# Substitutions in an antibody Fv against glutathione S-transferase U25

The target is the GST C-terminal domain of Arabidopsis thaliana glutathione S-transferase U25.

Target sequence (residues unprefixed): DPYQRAQAKFWGDFIDKKVYASARLIWGAKGEEHEAGKKEFIEILKTLESELGDKTYFGGETFGYVDIALIGFYSWFEAYEKFGSFSIEAECPKLIAWGKRCVERESVAKSLPDSEKIIKF

Starting Fv (heavy chain H: and light chain L:, each numbered sequentially): VH: QVQLVQSGAEVKKPGASVKVSCKASGYFFTLYFTNWVRQATGQGLEWMGWIQPFIDEMGYAQKFQGRVTMTRNTSISTAYMELSSLRSEDTAVYYCARPGGLFSPLAFGYWGQGTTVTVSS VL: QSVLTQPPSVSAAPGQKVTISCSGSSSNIGSHPVSWYQQLPGTAPKLLIYDNDKRASGIPDRFSGSKSGTSATLGITGLQTGDEADYYCGTRDTSLSLPAVFGGGTKLTVL

Structure prediction before any mutation:
């Protein structure tokens, strides 16, 4: 289905070109470039939080494809906070709550890397 | 506040083309599909197509394939719909519409005010 | 001539209840979420219901939606004169490859 394929391509490209690109600046850049990357990353998270709203999952009441695409990202939040010196919970408390809900699912918990292993990278 | 503001009314002769604009504000324009829907006087709603502005991909209803082109300019958050080889049957109000959220693409939560296109000889 | 069939009109008195049906097939309503839209005279459509039974933001609870098999229903209780409008169901149709298809619309008159 062309519509479903375009949506999957959008999420893949968005994560790669916007989310990871801005996150890389938090880790690897300094000065003005680091601050710009951090600002863009926080804006992206705030946008995602606004789309989540009060829903249990991005797909509504059920854990769906978009939640799967984004939850791997949650495992990296602690590293981003450490290298960027900011609090995601302060900026986006609903995303943190969402991430906690998702990782309480047995299937998700088994498939995610430990945040301690991510940080040592 | 999410807004979609469309260009003004157009009067065209048969055989001409029309290009309707839809300027988005209050949200990240590239995050959402933009849909186009038309409505002839006293008639129902007819879906024409979508564009995903981030990946610059589009899909059109078969009825309009070959006559419609959907484009966008991300720097000014504006989507466009161009319909060529106009006929009197194309006289309608043309709407741009956006899903209410990223994850309910079949539910158009935000609509432009509509652009009346009149095709008469 | 839409693949989604709605009655052309319904009417009821203020304060009463009305339902509006939307009949389709397994390739649309039977397989995909249904939305409902209100269109007041001279205005753009407004989303009332999405995902079969969820109210859009700001929509009062006297509007409700449901779906059974290949049919969907919009319910409106406590009718007000401001509810006079055209109402459309919408969903996806996989056999026609339409991400969005709308019913023919139902004119509600509040008498």

All structures and binding effects described here are computed predictions rather than measurements.

## Round 1: H:T30E and L:R92Y

The binder with H:T30E and L:R92Y is predicted to slightly outbind the starting design. In CDR-H1, H:T30 only grazes target F10, whereas glutamate forms a salt bridge with K18. In CDR-L3, L:R92 gives up a salt bridge to D1 and contact with Q4, and the tyrosine hydrogen-bonds to D1 instead. Either substitution could supply the gain. Both carry forward into the reference, the best design so far, on which each round builds.

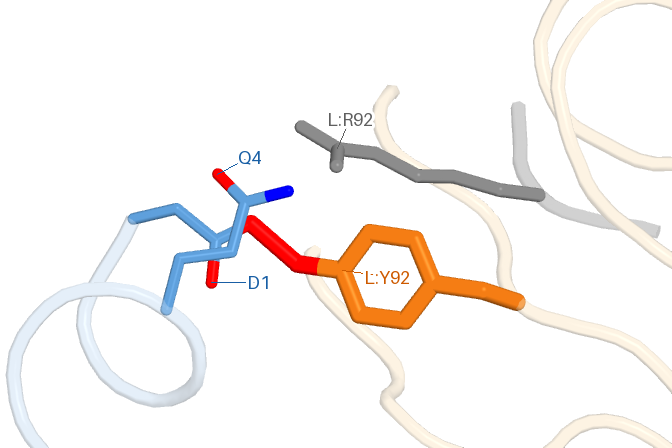
L:R92Y beside target D1 and Q4, with the old side chain gray, the new one orange and target residues blue. Each close-up shows one of several predicted models, with close polar atoms joined by dashes; the text follows the consensus of the predictions, so the two can differ.

## Round 2: H:L102E

Against the reference, H:L102E likely loses on predicted binding by a wide margin. In CDR-H3, H:L102 rests against target W11 and E51, and its backbone hydrogen-bonds to E51. The variant cannot be placed reliably on the target, so its contacts are unknown. Plausibly, a carboxylate is repelled by E51 and covers W11 poorly. The leucine stays.

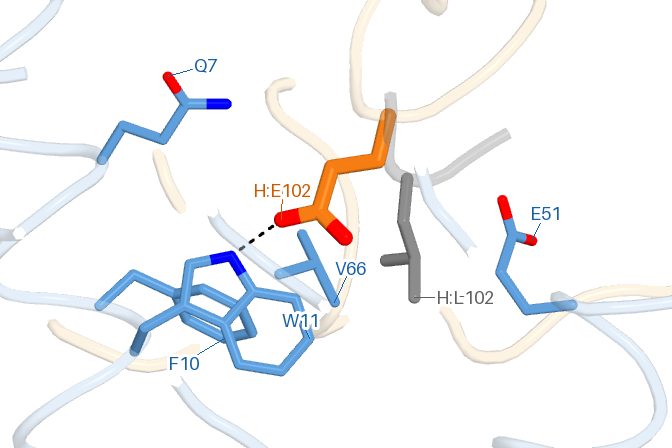
H:L102E with target Q7, F10, W11, E51 and V66.

## Round 3: H:L102N and L:P99W

Computed affinity following H:L102N and L:P99W turns out far lower. The reference sets H:L102 against target W11 and E51, and L:P99 of CDR-L3 against Y3, but this variant yields no dependable binding geometry. Asparagine is neutral, so lost hydrophobicity could explain both results at H:102, although the bulky tryptophan may also do harm. Neither substitution is kept.

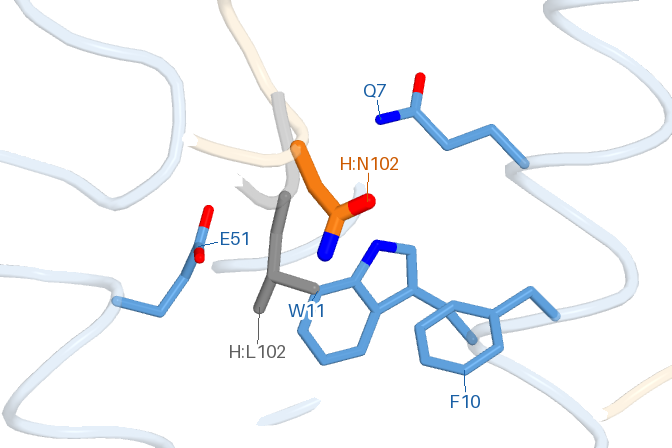
H:L102N with target Q7, F10, W11 and E51.

## Round 4: H:L106H and L:P99E

For modelled binding, the pair H:L106H and L:P99E is essentially inconsequential. H:L106 in CDR-H3 and L:P99 both touch target Y3, and neither replacement holds a lasting contact. Among other shifts, H:L31 leaves F10 and T47, while H:W50 picks up P2 and L:L98 picks up D1, which may offset the losses. The reference stands.

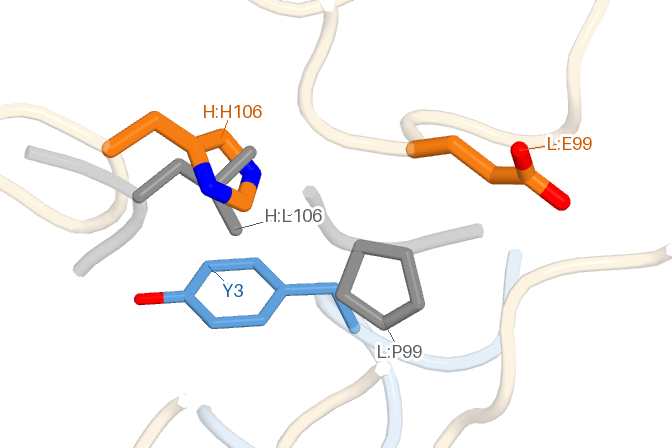
L:P99E and H:L106H with target Y3.

## Round 5: H:F103L

H:F103L renders the binder slightly stickier toward the target in the prediction. This CDR-H3 phenylalanine lies against target W11, F58 and V66. Leucine retains F58 and V66, while elsewhere H:E57 loses its salt bridge to K9. The contacts do not explain the gain, though a smaller hydrophobic side chain may settle more easily into this patch. H:L103 joins the reference.

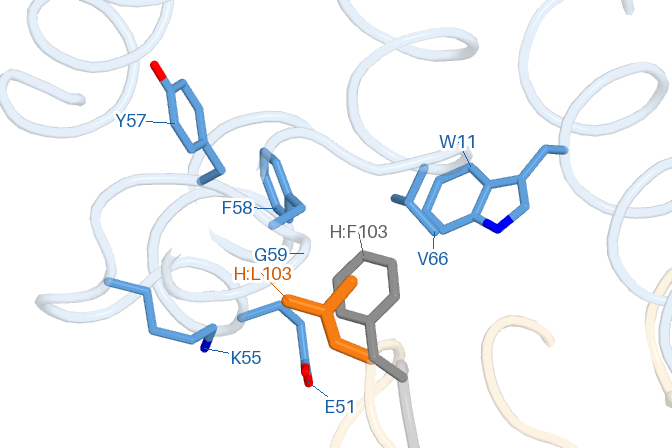
H:F103L with target W11, E51, K55, Y57, F58, G59 and V66.

## Round 6: H:F28I and H:L103F

The binder with H:F28I and H:L103F is expected to roughly match the reference. In CDR-H1, H:F28 only brushes target F14, K18 and T47, whereas isoleucine sits against E43, I44 and T47. The restored H:F103 regains W11, and H:P105 loses a backbone hydrogen bond to Y3. Small opposing effects may cancel. Neither substitution carries forward.

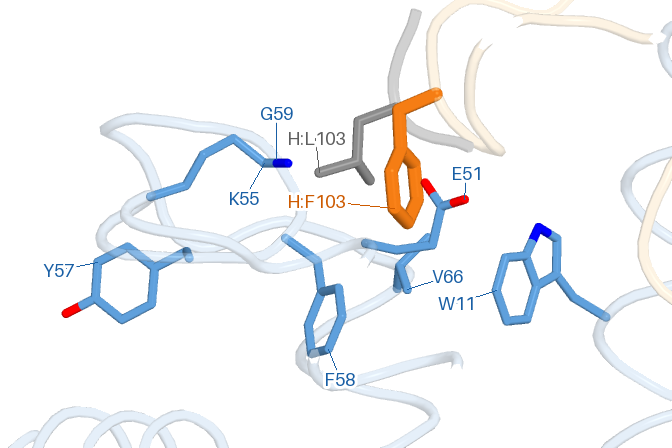
H:L103F with target W11, E51, K55, Y57, F58, G59 and V66.

## Round 7: H:L31M and L:P99E

Against the reference, H:L31M with L:P99E likely ties on predicted binding. In CDR-H1, methionine keeps the leucine's contacts with target F10, F14 and T47 and extends to L48. L:E99 lets go of Y3, and the salt bridge from H:E30 to K18 disappears. The longer side chain may compensate for these losses, but its effect is not isolated. The reference is unchanged.

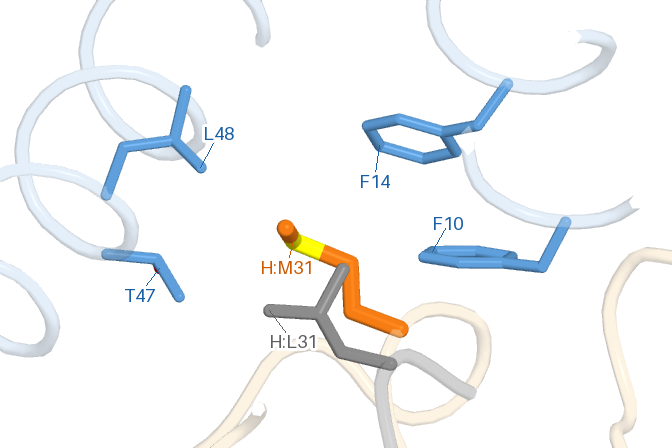
H:L31M with target F10, F14, T47 and L48.

## Round 8: H:F28D

Computed affinity following H:F28D turns out slightly higher. A ring that merely skims target F14, K18 and T47 becomes an aspartate that forms a salt bridge with K18. A complementary charge seems to serve better here than a loosely seated aromatic group. H:D28 enters the reference.

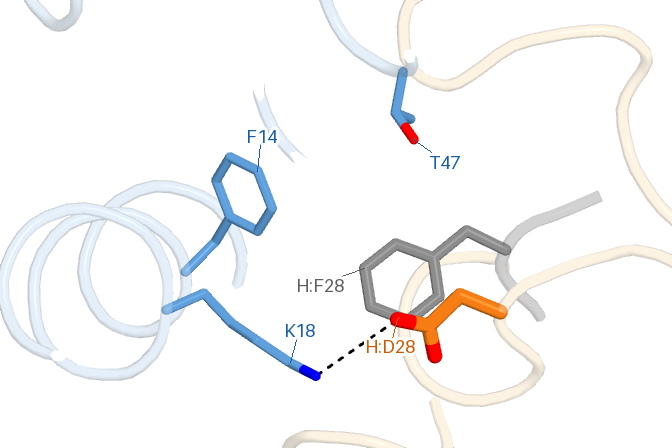
H:F28D with target F14, K18 and T47.

## Round 9: H:L31M and H:P105L

For modelled binding, combining H:L31M and H:P105L makes little difference. Methionine adds target T47 to the contacts with F10 and F14. In CDR-H3, H:L105 keeps the proline's contact with Y3, adds a backbone hydrogen bond to it and reaches Q7. Meanwhile H:D28 and H:F54 lose K18, and H:L103 loses the W11 contact it makes in the current reference. The trade appears even, and neither substitution is kept.

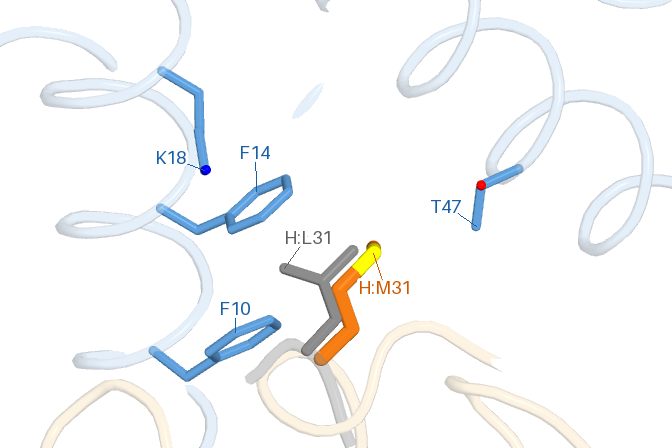
H:L31M with target F10, F14, K18 and T47.

## Round 10: H:M58A and H:P105F

Together, H:M58A and H:P105F are predicted to make the binder less sticky. Position H:58 in CDR-H2 has no stable target contact with either side chain, and H:F105 meets target Y3 as proline does. Despite some new contacts elsewhere, H:D28 loses K18, H:W50 loses Y3 and H:L102 loses W11. The larger ring may unsettle its neighbours, though an indirect effect of the alanine is possible. Both are dropped.

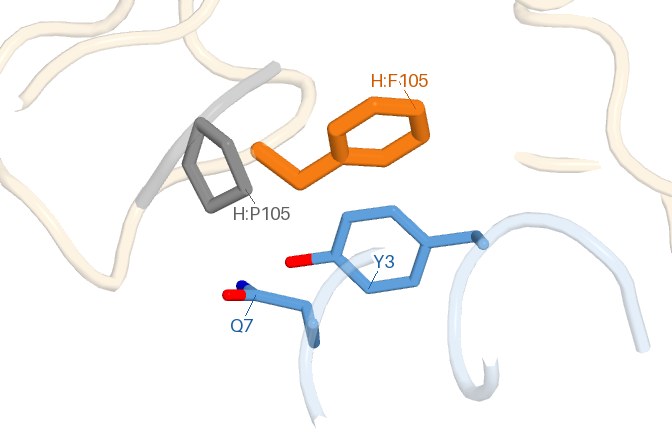
H:P105F with target Y3 and Q7.

## Round 11: L:P99E

The binder with L:P99E alone is predicted to underperform the reference. Glutamate again fails to replace the proline's contact with target Y3, and H:L106 loses Y3 too, while L:Y92 moves its hydrogen bond from D1 to Y3. The target ring probably prefers a nonpolar neighbour. The ties in rounds 4 and 7 may reflect the accompanying substitutions or the different references. L:P99 stays.

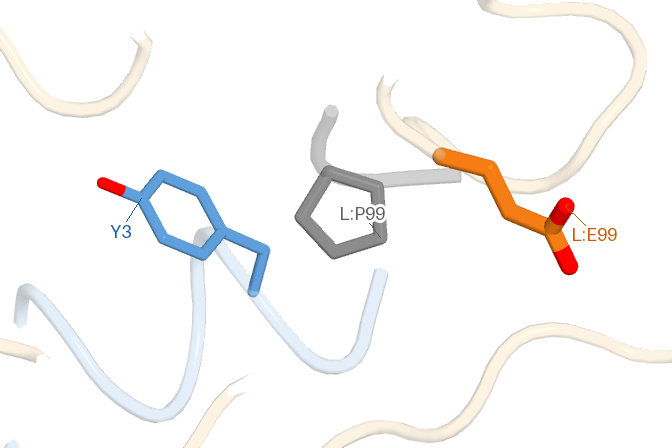
L:P99E with target Y3.

## Round 12: H:F54Y and H:G101L

Against the reference, H:F54Y with H:G101L likely loses on computed binding. In CDR-H2, H:F54 spans target F10, D13, F14, K17 and K18. Tyrosine loses F14 and K17, and neighbouring H:I55 loses F10 and D13. In CDR-H3, H:L101 lies against E51, which glycine hardly reaches. The added hydroxyl may disturb CDR-H2 packing, or replacing glycine may strain CDR-H3. Neither is retained.

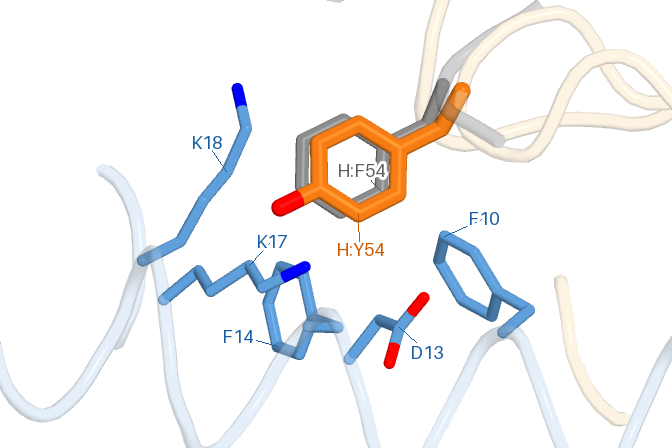
H:F54Y with target F10, D13, F14, K17 and K18.

## Round 13: H:P105F

Predicted affinity following H:P105F alone turns out lower. Phenylalanine keeps the contact with target Y3 and adds a backbone hydrogen bond to it, plus contact with Q7. However, H:D28 loses K18, H:L103 loses W11 and H:L106 loses Y3. Leucine shows similar shifts in the round 9 tie, so contacts give only a partial explanation, and the rigid ring may be harder to accommodate. H:P105 stays.

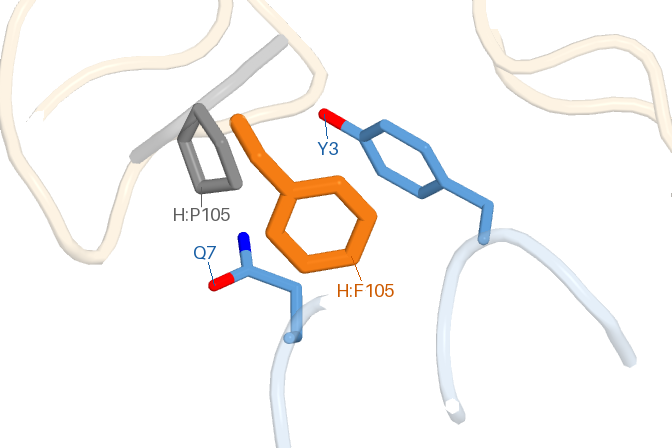
H:P105F with target Y3 and Q7.

## Round 14: H:L31Y and L:Y92N

For modelled binding, the pair H:L31Y and L:Y92N is strongly beneficial. H:Y31 keeps the leucine's contacts with target F10 and F14 and adds K18 and T47, while L:N92 loses the hydrogen bond to D1 and only grazes it. H:W50 gains P2, H:E57 forms a salt bridge with K9, and the H:L102 backbone hydrogen-bonds to Q7, although H:D28 loses its salt bridge to K18. Tyrosine plausibly suits an aromatic patch with a polar rim, but neither substitution is tested alone. Both carry forward.

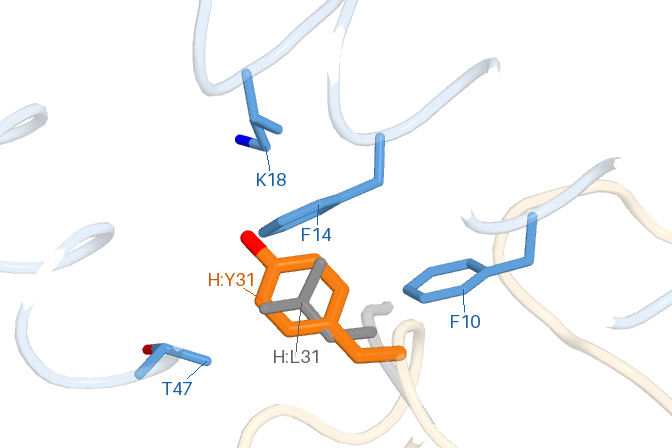
H:L31Y with target F10, F14, K18 and T47.

## Best design

The round 14 design is the best overall and is predicted to bind far better than the start. Its net changes are H:F28D, H:T30E, H:L31Y, H:F103L and L:R92N.

Final Fv: VH: QVQLVQSGAEVKKPGASVKVSCKASGYDFEYYFTNWVRQATGQGLEWMGWIQPFIDEMGYAQKFQGRVTMTRNTSISTAYMELSSLRSEDTAVYYCARPGGLLSPLAFGYWGQGTTVTVSS VL: QSVLTQPPSVSAAPGQKVTISCSGSSSNIGSHPVSWYQQLPGTAPKLLIYDNDKRASGIPDRFSGSKSGTSATLGITGLQTGDEADYYCGTNDTSLSLPAVFGGGTKLTVL

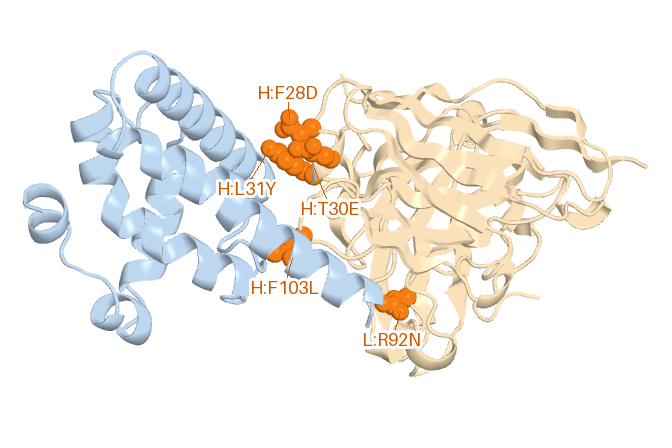
The final complex, with the target pale blue, the binder pale orange and side chains that differ from the start as orange spheres.

## What the target wants

The predictions favor hydrophobic and aromatic cover for target F10 and F14, supplied by H:Y31 and H:F54, with H:I55 alongside. They favor leucines at H:102 and H:103, which between them cover W11, F58, Y65 and V66, while the backbone from H:102 to H:104 hydrogen-bonds to Y3, Q7, W11 and E51. Target Y3 is enclosed by H:F33, H:W50, H:L106 and L:P99. Acidic residues near K18 accompany slight gains, but their salt bridges are absent from the final interface.

The predictions weigh most heavily against a charged or polar replacement for H:L102, and also disfavor glutamate at L:99, phenylalanine at H:105, and H:F54Y combined with H:G101L. Extra contacts at one position do not reliably improve predicted binding, so each substitution is best judged together with its effects on the rest of the interface.